# Side-chain swaps in a minibinder against an anti-sigma F factor antagonist

The starting design is a helical minibinder of 93 residues that rests its first and fourth helices against the anti-sigma F factor antagonist from Lachnospiraceae. All structures and outcomes described here come from computation, not experiment.

Target sequence: MQLNFDKVNNILIVSIEGEIDHHTAEEIRTRIEDEFYSLNVKNMIFDFSKVTFMDSSGIGMVIGRYKYVKNFGGKVVVAKVNETFDRIFKISGLYKIIKCYETLDEAVSAISGVIK

Starting binder: SEFEERLENFYNYLLGMAMRFIQRGESKDEFLENFEDVIDNKLADFGLEEFYDDFMDVYYKLERAKDSLSDDEFARLFMDLINEAFDRLRQQQ

Folding the sequences together gives this model.
Amino acid sequence: MQLNFDKVNNILIVSIEGEIDHHTAEEIRTRIEDEFYSLNVKNMIFDFSKVTFMDSSGIGMVIGRYKYVKNFGGKVVVAKVNETFDRIFKISGLYKIIKCYETLDEAVSAISGVIK
Amino acid sequence: SEFEERLENFYNYLLGMAMRFIQRGESKDEFLENFEDVIDNKLADFGLEEFYDDFMDVYYKLERAKDSLSDDEFARLFMDLINEAFDRLRQQQ
């Protein structure tokens, strides 16, 4: 599992590559908290384009970050979700609280509320 | 509450089963065998053994419907029936 961070304004972009299981989900949570704090960001985008497998701990990790960020008035969205994870996010109920975007640019625009 | 925590733990386990079904290409028959095994042999681990009949009802509804559903519809029905069962169990407390 590889994890990469990018910053766009006050948005942390979290790009996950590989498998999300109980062990890696805890690593992801810890590293996100460190980056979120150190970069003084408010919002978060998960990029799922390179995720190959996910168990229920991955759903819990994403929801946990949603609740954490929401407590500070921020937003969490997901992006670049393939058909397999789209089905998973539907059945898990994730889409009831977290929106999905096809591209990172769309996700950034949605969080920023920018209507140019 | 302790009861809500037990339900949440079992929910996450069952969601994990549905996610593996979607990701790993299990047949509906394989999934149902695994689900029946969970009901028969793992409910006690979650402190939910008194609700055996409630979860067997979910099993039978899925078994009756499986041949008329796509895999996606089957996985959705599973999670819908689980959520309905959990709602009923919460009302009983």
């Amino acid at each position: 599992m590889q994890l990469n961070f990018d910053k766009v304004n006050n948005i942390l972009i979290v790009s996950i590559e590989g498998e999300i299981d109980h062990h890696t989900a805890e690593e992801i949570r810890t590293r996100i908290e460190d980056e979120f704090y150190s970069l003084n960001v408010k919002n978060m985008i998960f990029d799922f384009s390179k995720v190959t497998f996910m168990d229920s701990s991955g759903i819990g990790m994403v929801i946990g970050r949603y609740k954490y960020v929401k407590n500070f008035g921020g937003k969490v969205v997901v992006a670049k979700v393939n058909e397999t994870f789209d089905r998973i996010f539907k059945i898990s109920g994730l889409y009831k609280i977290i929106k999905c975007y096809e591209t990172l640019d769309e996700a950034v625009s949605a969080i920023s509320g920018v209507i140019k | 509450s302790e009861f809500e925590e037990r339900l949440e733990n079992f929910y996450n386990y069952l969601l994990g089963m549905a996610m593996r079904f979607i990701q790993r290409g299990e047949s509906k028959d394989e999934f149902l065998e695994n689900f029946e095994d969970v009901i028969d042999n793992k409910l006690a681990d979650f402190g939910l053994e008194e609700f055996y009949d409630d979860f067997m009802d979910v099993y039978y509804k899925l078994e009756r419907a499986k041949d008329s559903l796509s895999d996606d519809e089957f996985a959705r029905l599973f999670m819908d029936l689980i959520n309905e069962a959990f709602d009923r169990l919460r009302q009983q407390q």

On binder helix 1, L15, M19 and I22 cover a largely nonpolar target surface that includes I59, I88 and I91. Binder N12 and Q23 form hydrogen bonds to target S56 and M54, respectively, while binder R24 lies against target F53. From helix 4, D72 forms a salt bridge with target R87, R76 sits near target K90, and M79 touches target I91. Each variant is built on the best design so far, the incumbent, and compared with it.

## S68→E

The swap S68→E leaves predicted binding essentially unchanged and is not kept. This position lies on binder helix 3, where neither serine nor glutamate makes lasting contact with the target.

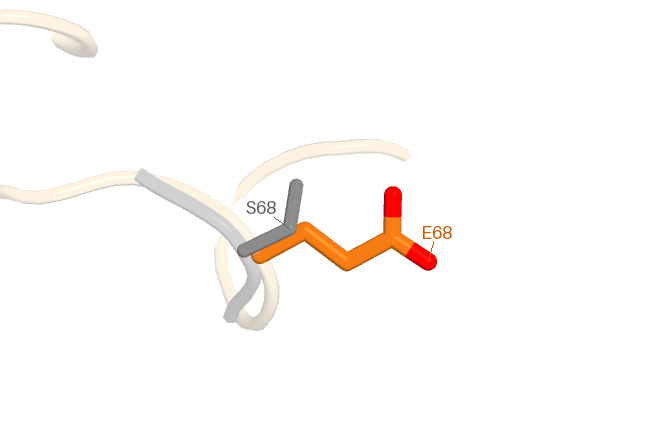
S68→E, with the old side chain in gray and the new in orange; target residues, blue in other close-ups, are too distant to appear. Dashes in these pictures mark polar contacts in a single prediction; the text counts only contacts that most of the models share.

## L15→V and A75→L

Together, L15→V and A75→L give a far poorer predicted binder. L15 reaches target S56, I59, I91 and S92, whereas the shorter valine keeps only S92. On helix 4, position 75 trades a glancing contact with target I91 for one with R87. The binder also loses the N12 hydrogen bond and the packing of I22 and D72 against target I91 and R87, respectively. Shortening residue 15 is a plausible cause, but the swaps are not tested separately.

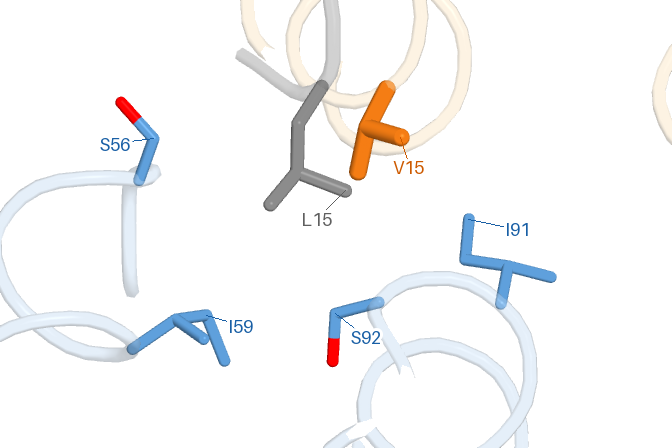
L15→V beside target S56, I59, I91 and S92.

## R76→Q

With R76→Q, the variant outperforms the starting design in silico and becomes the incumbent. Arginine on helix 4 holds a positive charge near the likewise positive target K90, while neutral glutamine settles against target I91. Relief of that repulsion, perhaps aided by the new packing, probably accounts for the gain.

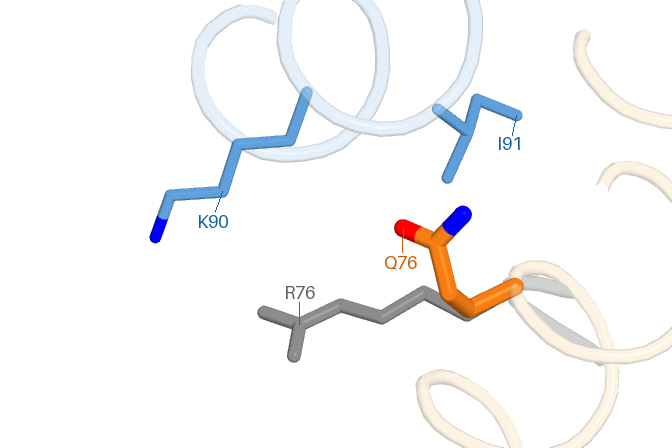
R76→Q with target K90 and I91.

## A75→G

A75→G brings a large predicted loss. Neither residue touches the target consistently in this background, so the contacts do not explain it. Glycine makes a backbone more flexible and may destabilize helix 4, which presents D72 and M79 to the target.

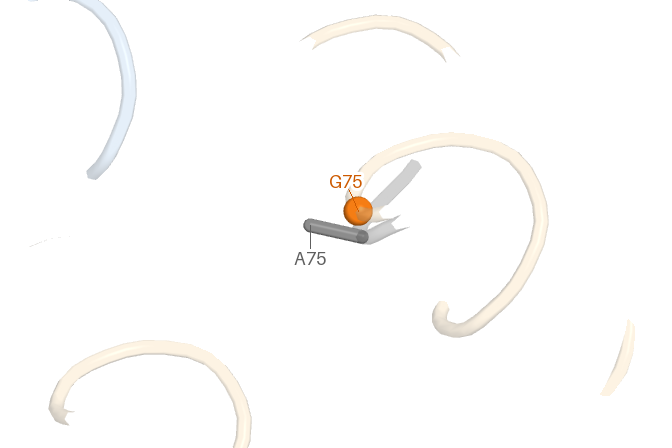
A75→G, with no target residue near enough to draw.

## R24→H

Predicted binding is reduced by R24→H on helix 1. Both side chains lie against target F53, leaving no obvious change in contacts to blame. The small, polar histidine ring may offer F53 a poorer surface than the long arginine does.

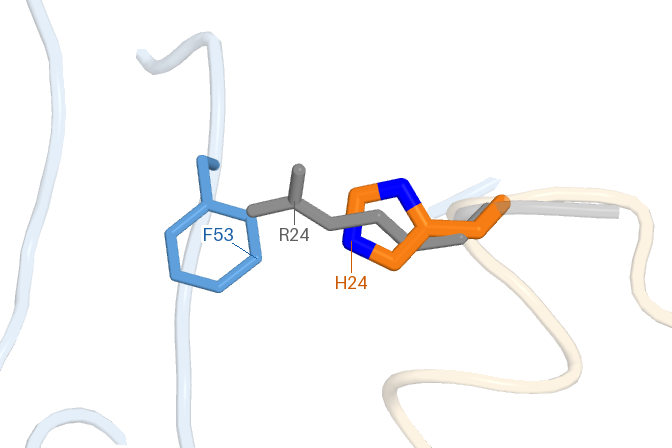
R24→H next to target F53.

## Q23→N

The Q23→N variant underperforms the incumbent in silico by a wide margin. Q23 touches target F53 and I88 and hydrogen-bonds to the backbone of M54. Asparagine, one methylene shorter, apparently cannot reach and holds no stable contact. Nearby, binder M19 loses target M54 and I59, and binder I22 loses target I88. A new hydrogen bond from binder Y11 to the target S92 backbone and a salt bridge from binder D80 to target K96 do not compensate.

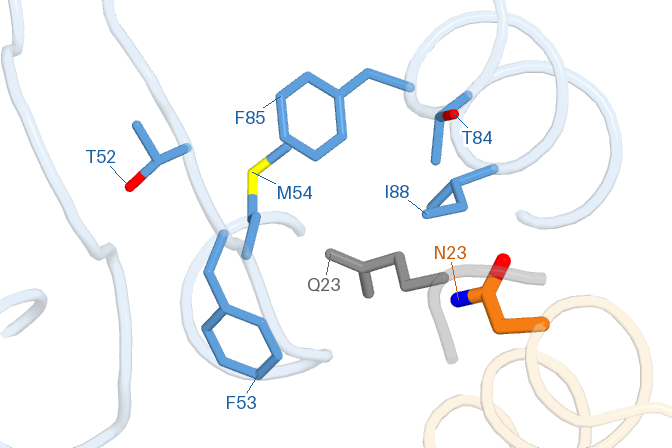
Q23→N among target residues including F53, M54, F85 and I88.

## E5→R

E5→R makes no appreciable difference to predicted binding, and the incumbent stands. The charge reversal falls near the start of helix 1, where neither side chain steadily engages the target.

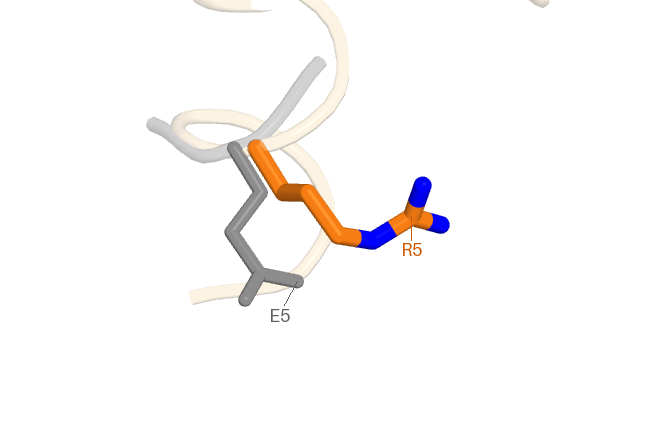
E5→R, with no target residue in drawing range.

## E8→D and A75→G

Combining E8→D with A75→G sharply reduces predicted binding. Neither position has a persistent target contact before or after, although binder L15 loses touch with target I59. Since A75→G alone causes a large predicted loss, it may suffice here, and the effect of E8→D on helix 1 remains unknown.

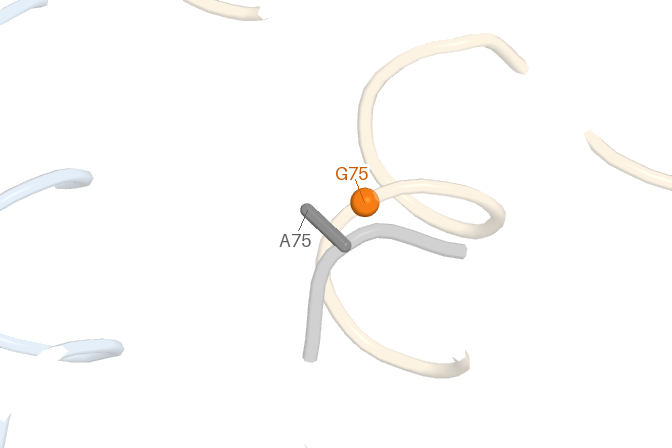
A75→G in the double variant, with no target residue close enough to show.

## M19→S

M19→S yields a much poorer predicted binder. From the middle of helix 1's binding face, methionine spreads across target M54, D55, S56, I59 and I88. Serine exchanges that packing for a hydrogen bond to the M54 backbone, probably leaving nonpolar surface uncovered at the centre of the interface.

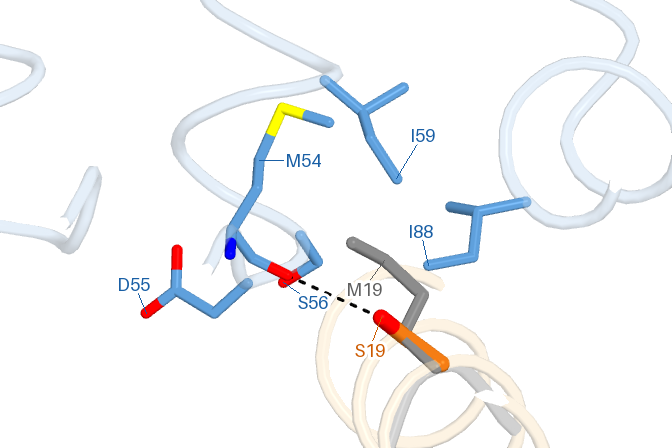
M19→S with target M54, D55, S56, I59 and I88.

## Q76→E

The swap Q76→E produces a predicted loss. Glutamate gives up the contact with target I91 to lie against target K90 and form a salt bridge with it. Opposite charges do not guarantee a gain: the pairing may fail to repay the lost packing and the cost of partly stripping water from the charged groups.

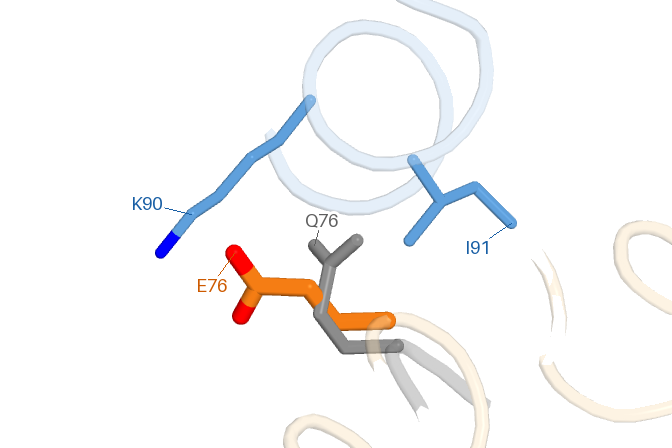
Q76→E beside target K90 and I91.

## L15→Y

Predicted binding falls steeply with L15→Y. In the incumbent, leucine fits against target S56, I59 and S92. The tyrosine variant cannot be placed reliably on the target, so its contacts are unknown. The ring may be too bulky, which, alongside the valine variant, suggests a site suited to leucine's size and shape.

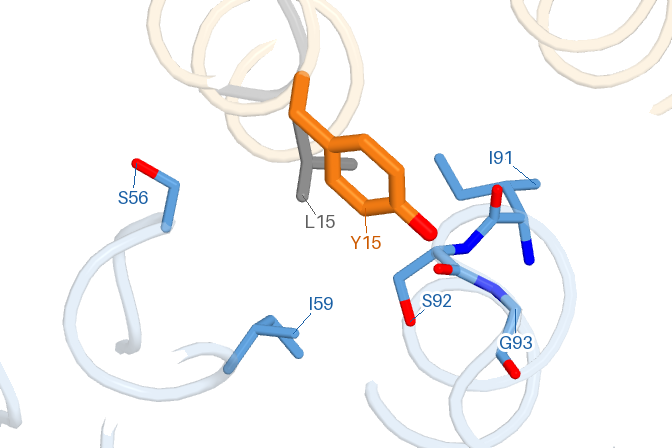
L15→Y overlaid on the incumbent's pose, with target S56, I59, I91, S92 and G93.

## Q23→E

Q23→E roughly matches the incumbent in silico and is not adopted. Glutamate retains target I88 but loses F53 and the hydrogen bond to M54. Elsewhere, binder A75 gains target I91 and binder I22 loses target I88. Because glutamate shares glutamine's length and asparagine shares its amide, reach seems to matter more here than the hydrogen bond.

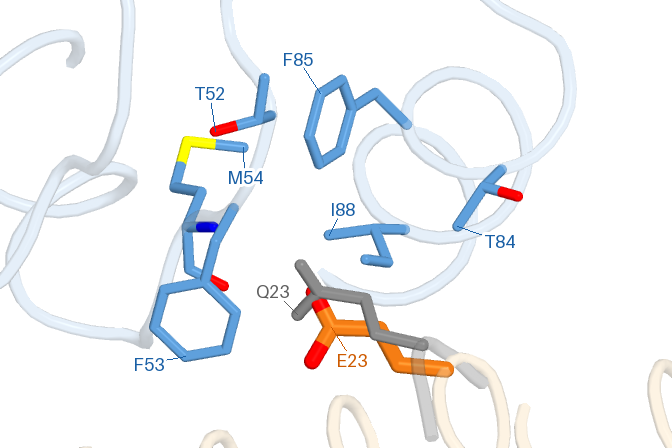
Q23→E with nearby target residues including F53, M54 and I88.

## Q76→M

Predicted binding is about the same after Q76→M, so glutamine stays. Methionine keeps the contact with target I91 and adds K90, to no clear benefit. The swaps at this position suggest that an uncharged side chain suits it, whether polar or nonpolar.

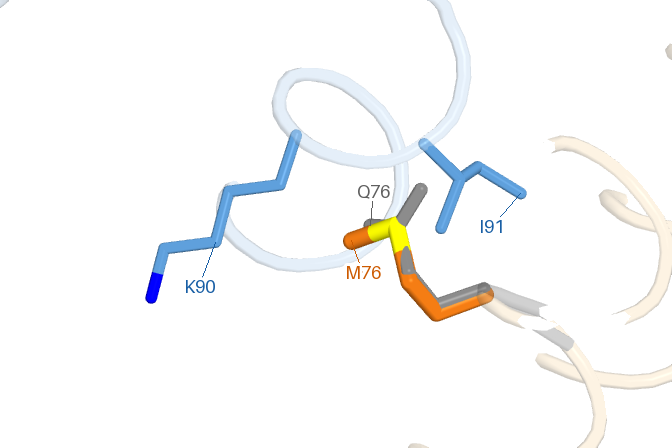
Q76→M alongside target K90 and I91.

## M79→W

A large predicted loss follows M79→W on helix 4. Tryptophan still touches target I91 and even hydrogen-bonds to its backbone, but binder L15 loses target I59. The bulky ring may disturb the seating of helix 1.

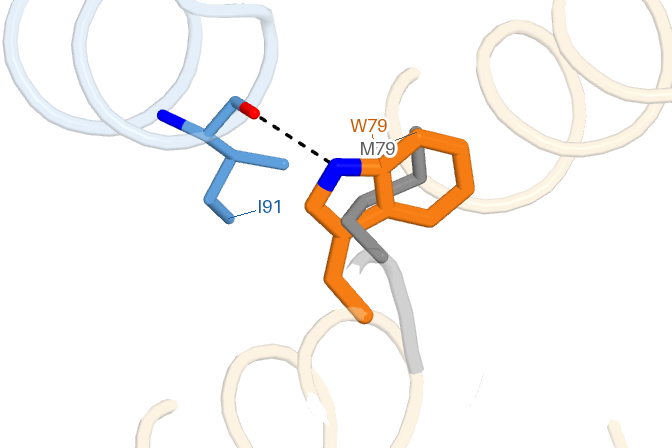
M79→W next to target I91.

## R24→F

R24→F gives a better predicted binder and joins Q76 in the new incumbent. The partner remains target F53, so the gain presumably reflects the quality of the contact. A nonpolar aromatic ring may complement F53 better than either charged arginine or the smaller, more polar histidine.

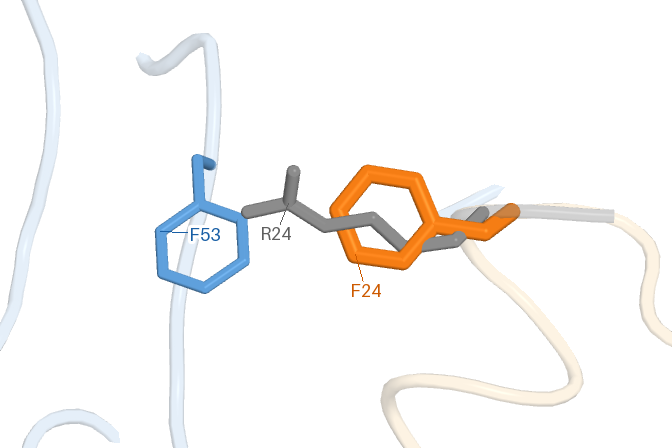
R24→F beside target F53.

## A18→M and F24→Y

Predicted binding is improved by A18→M with F24→Y, and both are carried forward. On helix 1, A18 only grazes target I91, whereas methionine extends over I91 and S92. Tyrosine preserves the aromatic contact with target F53. Target I91 also gains binder D72 as a neighbour and loses binder Q76. The added packing at position 18 is a plausible explanation, but neither swap can be credited alone.

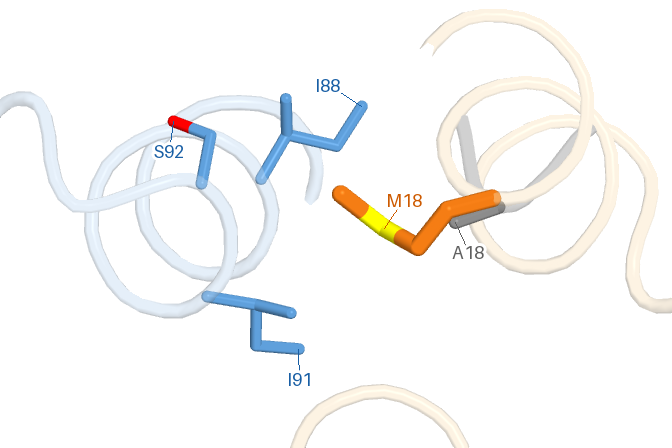
A18→M with target I88, I91 and S92.

## I22→E

The I22→E variant strongly underperforms in silico. Isoleucine on helix 1 nestles against target R87, I88 and I91. Glutamate forms a salt bridge with R87 and still touches I88 and I91, while binder D72 loses target I91. Placing a carboxylate against these hydrophobic side chains probably costs more than the salt bridge returns.

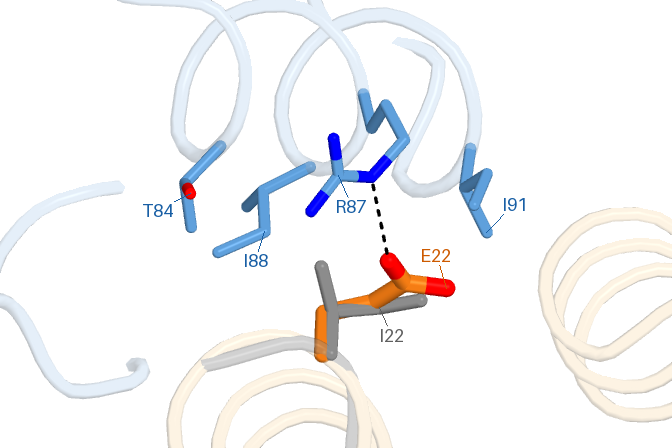
I22→E among target T84, R87, I88 and I91.

## The final design and the target's preferences

The best design carries A18→M, R24→Y and R76→Q. It is a far better predicted binder than the starting design, and its interface is modelled with confidence.

Final binder: SEFEERLENFYNYLLGMMMRFIQYGESKDEFLENFEDVIDNKLADFGLEEFYDDFMDVYYKLERAKDSLSDDEFAQLFMDLINEAFDRLRQQQ

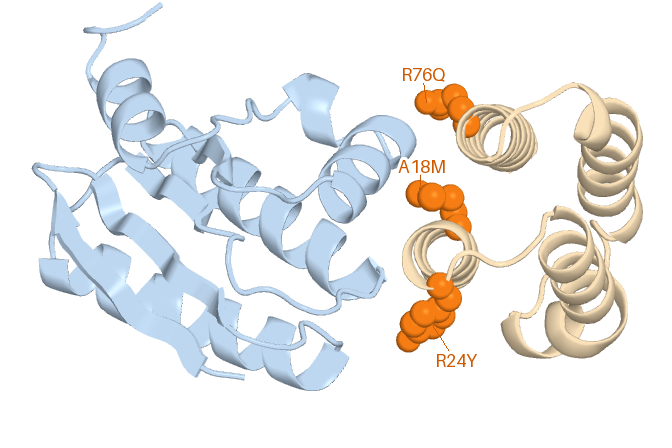
The final complex, with the target in pale blue, the binder in pale orange and side chains changed from the start as orange spheres.

The predictions favor a hydrophobic face on binder helix 1, with L15, M18, M19 and I22 covering the target surface around I59, I88 and I91. Beside it, they favor a side chain of glutamine's length at position 23 and phenylalanine or tyrosine at position 24, against target F53. On helix 4, the preferred arrangement has alanine at 75, an uncharged residue at 76 and methionine at 79. The binder's N12 hydrogen bond and D72 salt bridge persist, though no swap tests them directly.

The predictions disfavor shortening binder residues 19 and 23, and probably 15, as well as bulky rings at 15 or 79, histidine at 24 and glycine at 75. Glutamate at 22 or 76 is also disfavored, despite the salt bridges it forms. On this surface, modelled binding appears to depend more on well-fitted nonpolar packing than on added polar bonds.